The target is a Streptomyces serine/threonine-protein kinase, possibly a single domain of it.

Target sequence: MLIADRYQLNHPVGRGAIGEIWHATDQVLNQPVAVKLLQPGQTDQVAATDAERFRLEAQTAARLNHPNLVGVYDFGSHDDRLYLVMELVDGRPLAQERARQSVLPPDEAAGIAAQMAAGLAAAHRHQVIHRDIKPGNVMRTTDGTVKITDFGIAASPMTPPAP

Starting minibinder sequence: MTLEELLELMLELGRKIQKAKKKKKGVYAKVLNKIFNEIQKTFRKLMKLYRKKRKSNGKKKEEIRKEIEKRHEIIEEELDALSFIKEYLLKRV

Folding the sequences together gives this model.
Amino acid sequence: MLIADRYQLNHPVGRGAIGEIWHATDQVLNQPVAVKLLQPGQTDQVAATDAERFRLEAQTAARLNHPNLVGVYDFGSHDDRLYLVMELVDGRPLAQERARQSVLPPDEAAGIAAQMAAGLAAAHRHQVIHRDIKPGNVMRTTDGTVKITDFGIAASPMTPPAP
Amino acid sequence: MTLEELLELMLELGRKIQKAKKKKKGVYAKVLNKIFNEIQKTFRKLMKLYRKKRKSNGKKKEEIRKEIEKRHEIIEEELDALSFIKEYLLKRV
Repeated sequence: MLIADRYQLNHPVGRGAIGEIWHATDQVLNQPVAVKLLQPGQTDQVAATDAERFRLEAQTAARLNHPNLVGVYDFGSHDDRLYLVMELVDGRPLAQERARQSVLPPDEAAGIAAQMAAGLAAAHRHQVIHRDIKPGNVMRTTDGTVKITDFGIAASPMTPPAP
Repeated sequence: MTLEELLELMLELGRKIQKAKKKKKGVYAKVLNKIFNEIQKTFRKLMKLYRKKRKSNGKKKEEIRKEIEKRHEIIEEELDALSFIKEYLLKRV
């Protein structure tokens, strides 16, 4: 499936409460990206309000450029579905580290914490609030870089259920 | 959270950081101190905004109220991050 004549969806890599995340290819820049597709909205006041919040937060998050934040590259609508194009992170959530039940050395734990704090401080300087900090939203790459993902978008657009 | 509740929490955090320094947990204290410094910066901005709000009227007062609300949300997230770090990362050490 080709989004906005640019983003070729390759395969799913995750699923959220209100949408799905795909491994994709930016056909213009010829590089891998992650694409979050929101489910088609129900026509009610709550769904419309959350779509508006999603757009605003995506626009704000797209201004963030920091090594400890997952980058947001693009946002739009395709066939009445909102989409978000973001950095594809080659790594694992901290929640997956807990499932492995490994003990973290103190210096490693402090390093992860320091990177999280730096990323959040950068977001807060731009008045961007994550609203859902948890082990599943903190990624660690194979080279040890820590990146916070799912800024505000996961909390705000996924708040209203289809009732 | 009220301003009074936030002030009480900040005093408690300060005592915890002092206790960590006395136990020679330098790595732990360094992380807490970085987050606490960000919370202190936001709190100082918040106190200035409350003083401005008291001196303002109408549309300007409403603009300040919205800024205050945003700063409360930022501090609450900074506190949530501290809790995550303390309970999830440092507890696993």

All structures and binding changes here are computed by a model, not measured.

## Mutant 1: E87L

Glu87, in the binder's third helix, makes no steady contact with the target. Replacing it with leucine is predicted to strengthen binding, and this mutant becomes the baseline. Leu87 makes no steady contact either, so any benefit is probably indirect.

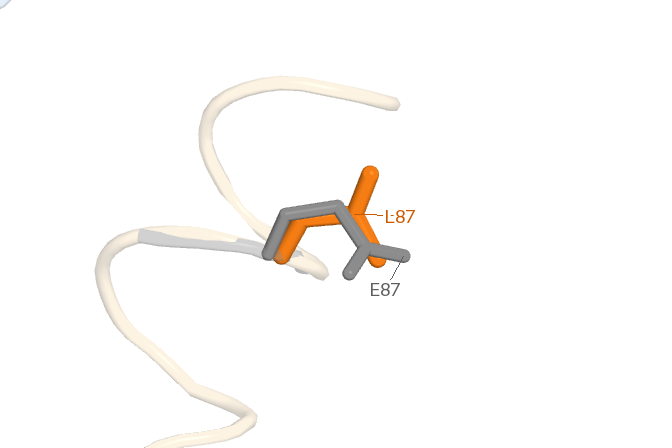
E87L, with the old side chain gray and the new one orange; target residues, blue in these close-ups, are too distant to appear here. Each close-up shows one of several predicted models, with close polar atoms joined by dashes; the text follows the consensus of the predictions, so the two can differ.

## Mutant 2: Y28L

In the binder's second helix, Tyr28 rests against the target's Pro106. With leucine there, predicted affinity falls, so tyrosine stays. Leu28 touches the target's Ala110 instead, and may be a poorer partner for proline than an aromatic ring.

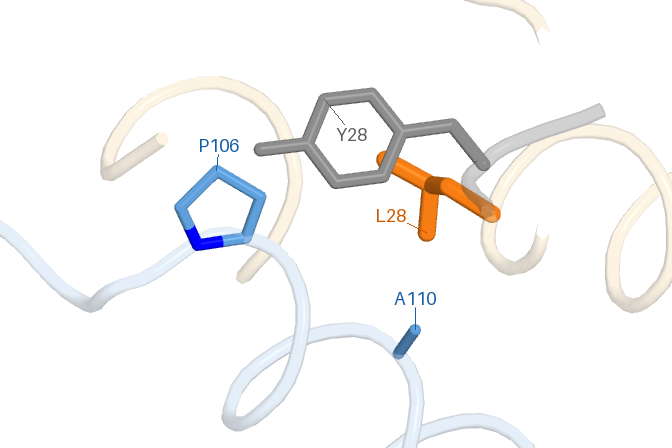
Y28L with the target's Pro106 and Ala110.

## Mutant 3: F84Y, I85L, R92Y

These mutations lie in the third helix. Binder Phe84 contacts the target's Leu94, Met116, Lys134 and Pro135, Ile85 touches its Ala113, and Arg92 sits near its similarly charged Arg98. Predicted affinity is far lower, and the mutant is dropped. The model finds no reliable binding arrangement, leaving no contacts to interpret.

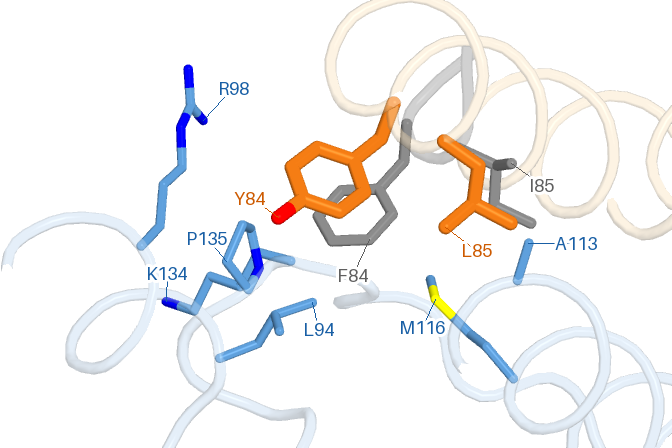
F84Y and I85L with target residues including Ala113, Met116, Lys134 and Pro135.

## Mutant 4: I85L

Here only Ile85, the binder's contact with target Ala113, changes. Leucine is predicted to weaken binding sharply and is not kept. Again the binder cannot be placed with confidence. Moving a side-chain branch is enough to unsettle this baseline, perhaps because leucine fits poorly among these particular neighbors.

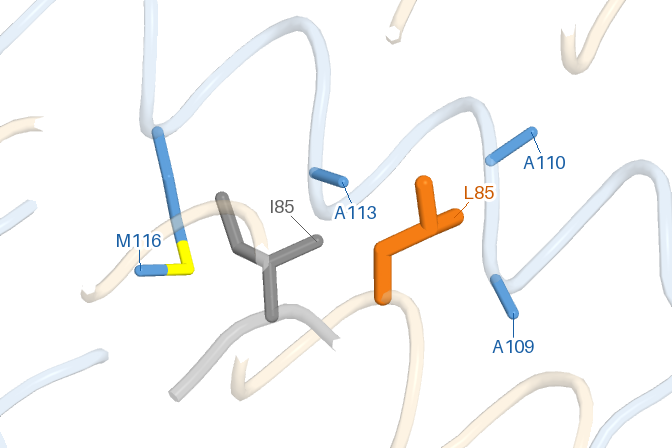
I85L with the target's Ala109, Ala110, Ala113 and Met116.

## Mutant 5: K34F, K70F

Binder Lys34, in the second helix, has no steady partner, while Lys70, in the third, touches the target's Gln127. With both changed to phenylalanine, predicted affinity rises greatly, giving a new baseline. Phe34 covers the target's Ala110, Ala113 and Ala114, and Phe70 reaches Ile129 as well as Gln127. Alanines leave a shallow nonpolar surface that suits a flat ring. Added hydrophobic burial probably explains the gain, though neither mutation can be credited separately.

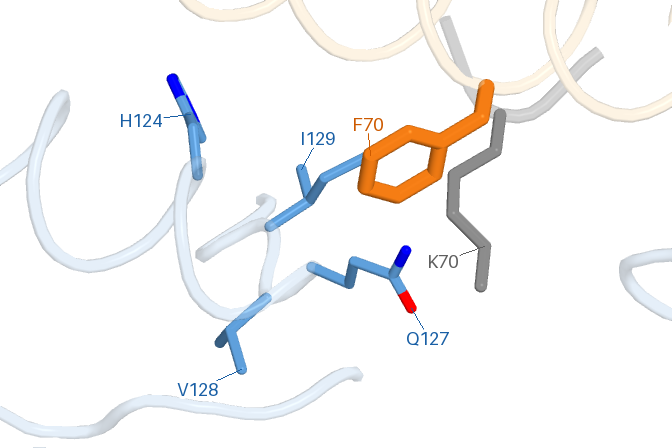
K70F with the target's His124, Gln127, Val128 and Ile129.

## Mutant 6: E73G

Glu73, in the binder's third helix, lies against the target's Ile129 and forms a salt bridge with its Arg131. Glycine lowers predicted affinity steeply, and the baseline stands. Gly73 only grazes Ile129 and loses the arginine. The missing side chain and glycine's tendency to loosen helices may both contribute.

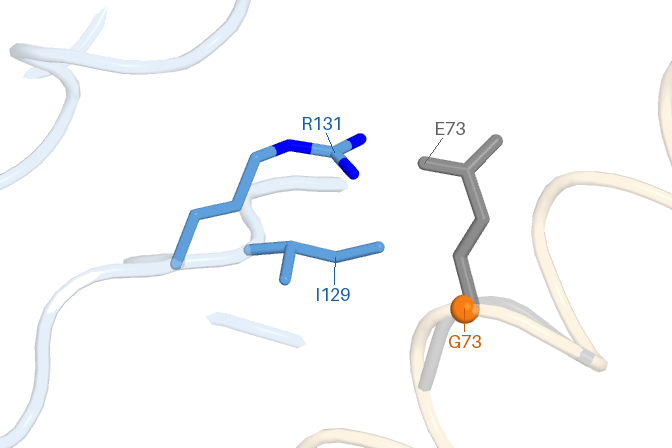
E73G with the target's Ile129 and Arg131.

## Mutant 7: E73G, E77D, L89Y

Besides removing Glu73 from target Ile129 and Arg131, this mutant alters two other third-helix residues. Glu77 touches the target's Leu120 and Ile129 and hydrogen-bonds to His124 and the backbone of His130 and Arg131. Leu89 contacts the target's Leu104 and Ile112.

The combination is predicted to weaken binding greatly and is discarded. Asp77 keeps the hydrogen bonds but leaves Leu120, while Tyr89 adds target Ala109 to its partners. Gly73, already costly alone, could account for the loss.

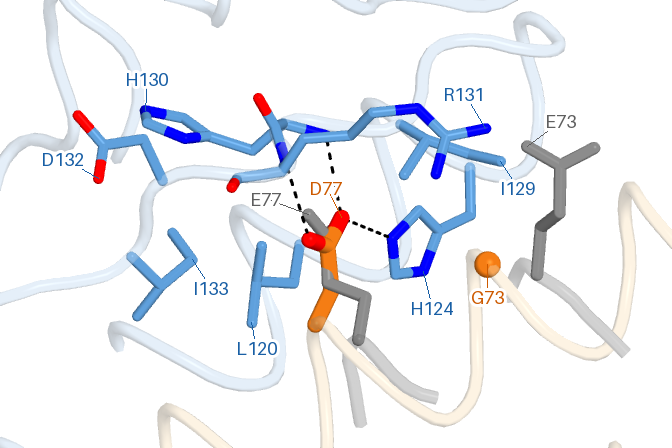
E77D and E73G with target residues including His124, Ile129, His130 and Arg131.

## Mutant 8: E77D, Y88L

Binder Glu77, bonded to the target's His124 and nearby backbone, is shortened, while Tyr88, which rests on target Pro135, becomes leucine. Predicted affinity is lower, so neither mutation is kept. The binder shifts, and Leu88 meets the target's Arg98, Leu104 and Ile112, while binder Leu89 loses the latter two. Since Asp77 retains its hydrogen bonds, losing the ring against proline is a plausible but unproven cause.

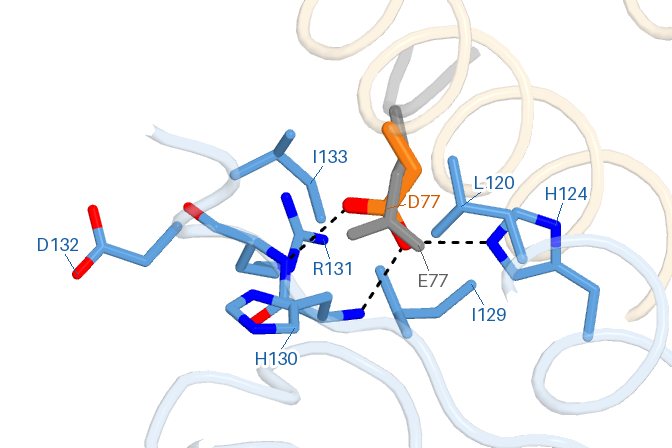
E77D with target residues including Leu120, His124, His130 and Arg131.

## Mutant 9: K24R, E77D, A81V

E77D, at the hydrogen-bonding site by target His124, now accompanies changes to binder Lys24, a loop residue without steady contacts, and Ala81, which brushes target Leu120 from the third helix. Predicted affinity falls a long way, and the baseline is retained. Arg24 finds no steady partner, and Val81 still only brushes Leu120. The binder moves, taking Phe34 off the target's Ala110 and Ala113, perhaps to accommodate the branched valine.

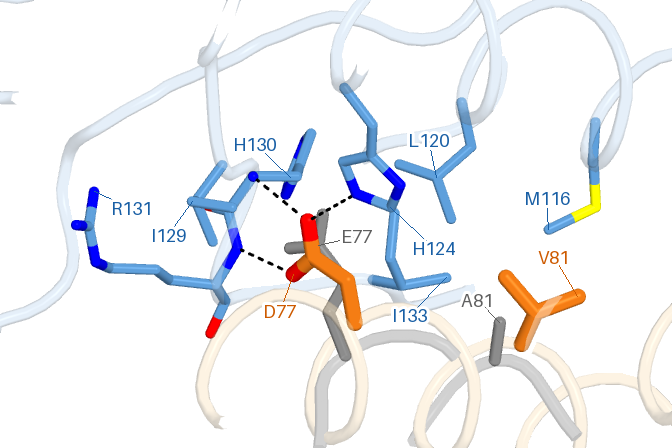
E77D and A81V with target residues including Met116, Leu120 and His124.

## Mutant 10: V27A, A81V, F84A

Binder Val27, in the second helix, touches target Pro106, and Ala81 lightly meets Leu120. Phe84 sits among the target's Leu94, Met116, Ile133, Lys134, Pro135 and Val138. This mutant has much lower predicted affinity and is set aside. The binder shifts, all three new side chains make only glancing contacts, and Ala84 retains just a trace of Met116. Emptying that largely hydrophobic site is probably costly, although the other mutations may contribute.

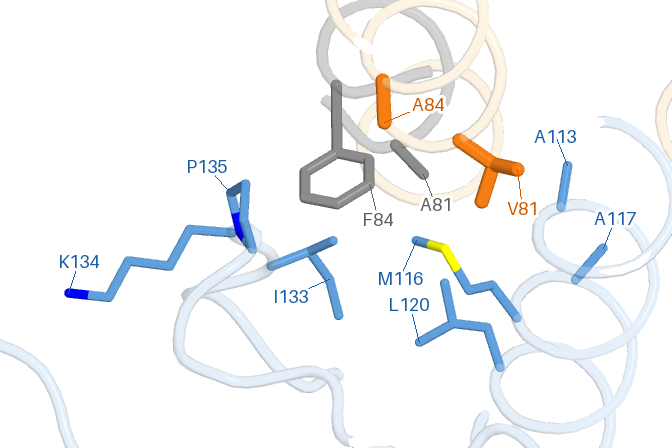
F84A and A81V with target residues including Met116, Leu120, Ile133 and Pro135.

## Mutant 11: E73Q

Glutamine replaces binder Glu73, the partner of target Ile129 and Arg131. Predicted affinity is essentially unchanged, and glutamate stays. Gln73 preserves the Ile129 contact and exchanges the salt bridge for a hydrogen bond. Set beside glycine, this suggests that a long polar side chain matters more than its charge.

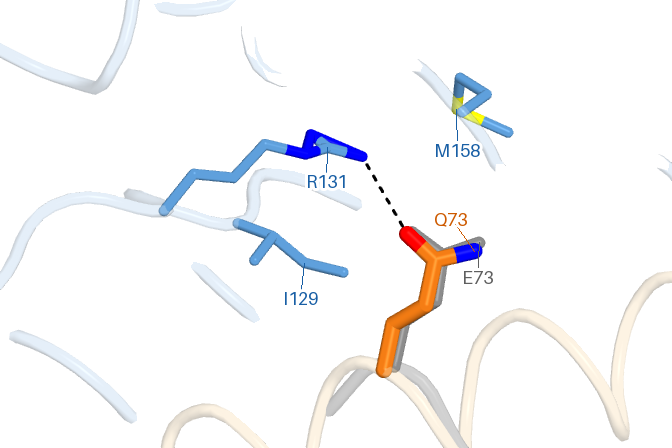
E73Q with the target's Ile129, Arg131 and Met158.

## Mutant 12: E78K

Glu78, in the binder's third helix, makes slight contact with target His124. Reversing its charge is predicted to weaken binding markedly, so the baseline holds. Lys78 lies against His124 and hydrogen-bonds to it, but binder Phe34 loses the target's Ala110 and Ala113. The new bond may not repay the disturbed packing.

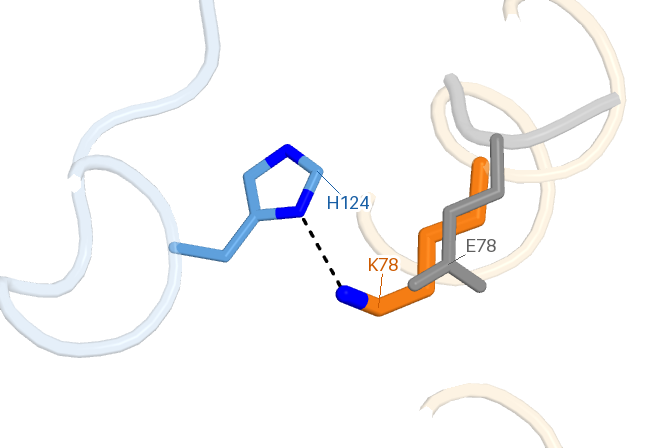
E78K with the target's His124.

## Mutant 13: E38Y

From the binder's second helix, Glu38 skims the target's Ala117 and Ala121. With tyrosine, predicted affinity drops substantially, and the mutation is rejected. Tyr38 contacts Ala121 and hydrogen-bonds to target His124, yet binder Phe34 again leaves Ala110 and Ala113, and Leu89 leaves target Leu104. The bulky ring may disturb the fit elsewhere.

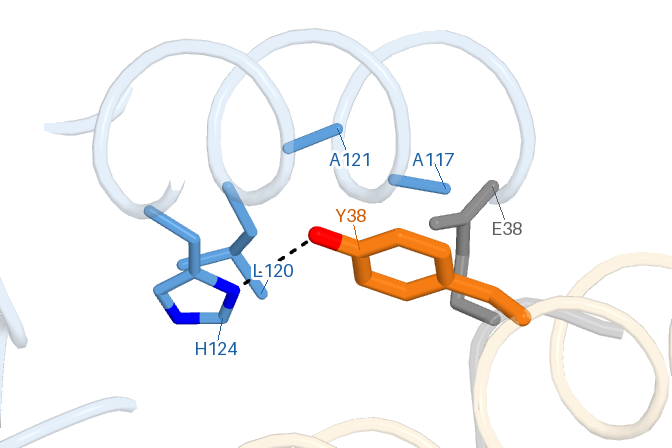
E38Y with the target's Ala117, Leu120, Ala121 and His124.

## Mutant 14: E77D, A81V

Only binder Glu77, bonded to target His124 and nearby backbone, and Ala81, beside target Leu120, change here. Predicted affinity is again far lower, and the pair is dropped, so K24R was not needed for such a loss. Asp77 keeps its hydrogen bonds, but the binder shifts and Phe34 slides from the target's Ala110 and Ala113 toward Ala117. Valine accompanies a shift wherever it appears at 81, suggesting limited room, though it is never tested alone.

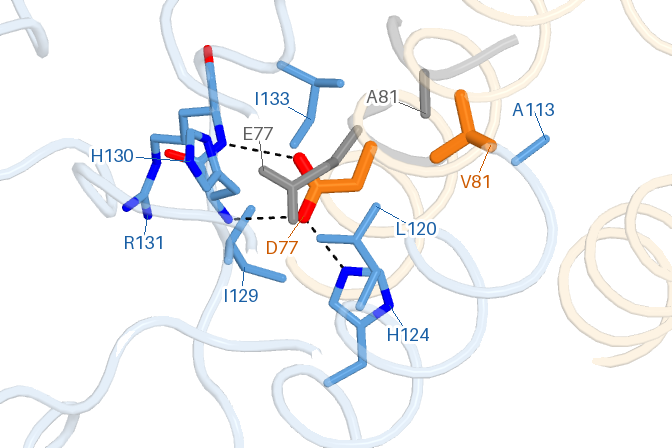
E77D and A81V with target residues including Ala113, Leu120 and His124.

## Mutant 15: E77D, F84I, I85L

Binder Glu77 bonds to the target's His124 and nearby backbone, Phe84 occupies the site around Met116 and Pro135, and Ile85 touches Ala113. Mutating all three is predicted to strengthen binding, and this becomes the baseline.

Asp77 preserves the hydrogen bonds. Ile84 gives up the target's Leu94 and Val138 but keeps Met116, Ile133, Lys134 and Pro135, while Leu85 reaches both Ala113 and Met116. Leucine was costly beside an aromatic residue at 84, so the smaller isoleucine may make room for it. The baseline has also changed since those mutants, and the gain can be assigned only to the combination.

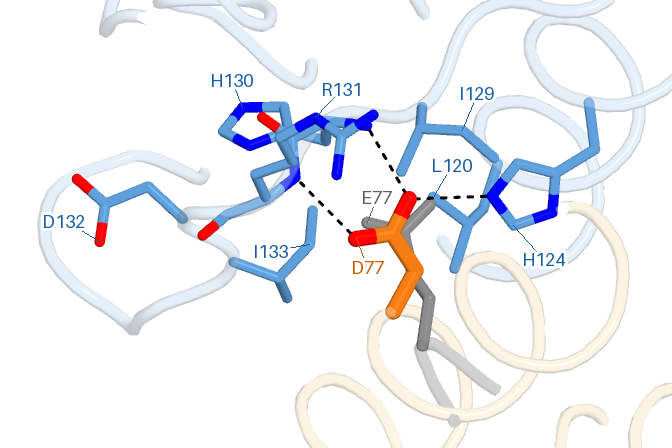
E77D with target residues including Leu120, His124, His130, Arg131 and Ile133.

## What the target favors

The best design carries K34F, K70F, E77D, F84I, I85L and E87L, and has far higher predicted affinity than the start, with a confidently modelled interface.

Final sequence: MTLEELLELMLELGRKIQKAKKKKKGVYAKVLNFIFNEIQKTFRKLMKLYRKKRKSNGKKKEEIRKEIEFRHEIIEDELDALSILKLYLLKRV

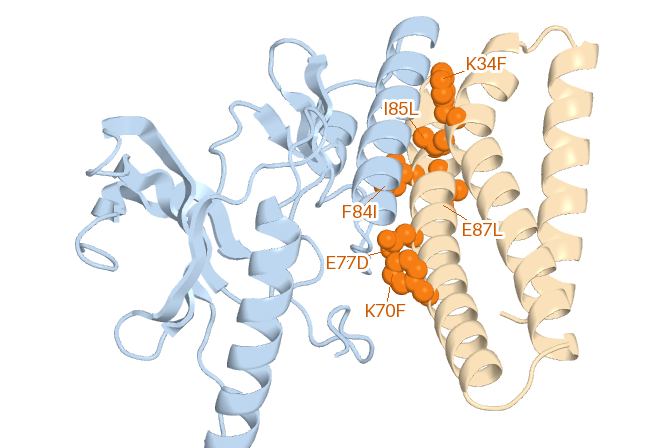
The final complex, with the target pale blue, the binder pale orange and side chains that differ from the start as orange spheres.

The predictions favor broad nonpolar coverage around a polar anchor. Phenylalanines at binder positions 34 and 70 cover the target's alanine patch and Ile129. Positions 84 and 85 need hydrophobic side chains that fit together near target Met116, with isoleucine and leucine the preferred pair. Tyr88 and Leu89 extend this surface to the target's Pro135, Leu104 and Ile112. Away from direct contact, leucine is favored over glutamate at 87.

The anchor is a carboxylate at binder position 77, bonded to target His124 and the backbone of His130 and Arg131. Aspartate serves in the final combination. Position 73 suits glutamate or glutamine, either of which reaches Ile129 and Arg131.

The predictions disfavor glycine at 73, leucine at 28, lysine at 78, tyrosine at 38 and I85L alone. Less certainly, they disfavor valine at 81, alanine at 84 and leucine at 88. Several of these make new contacts while pulling Phe34 off Ala110 and Ala113, so an added contact is best judged by what happens to the rest of the interface.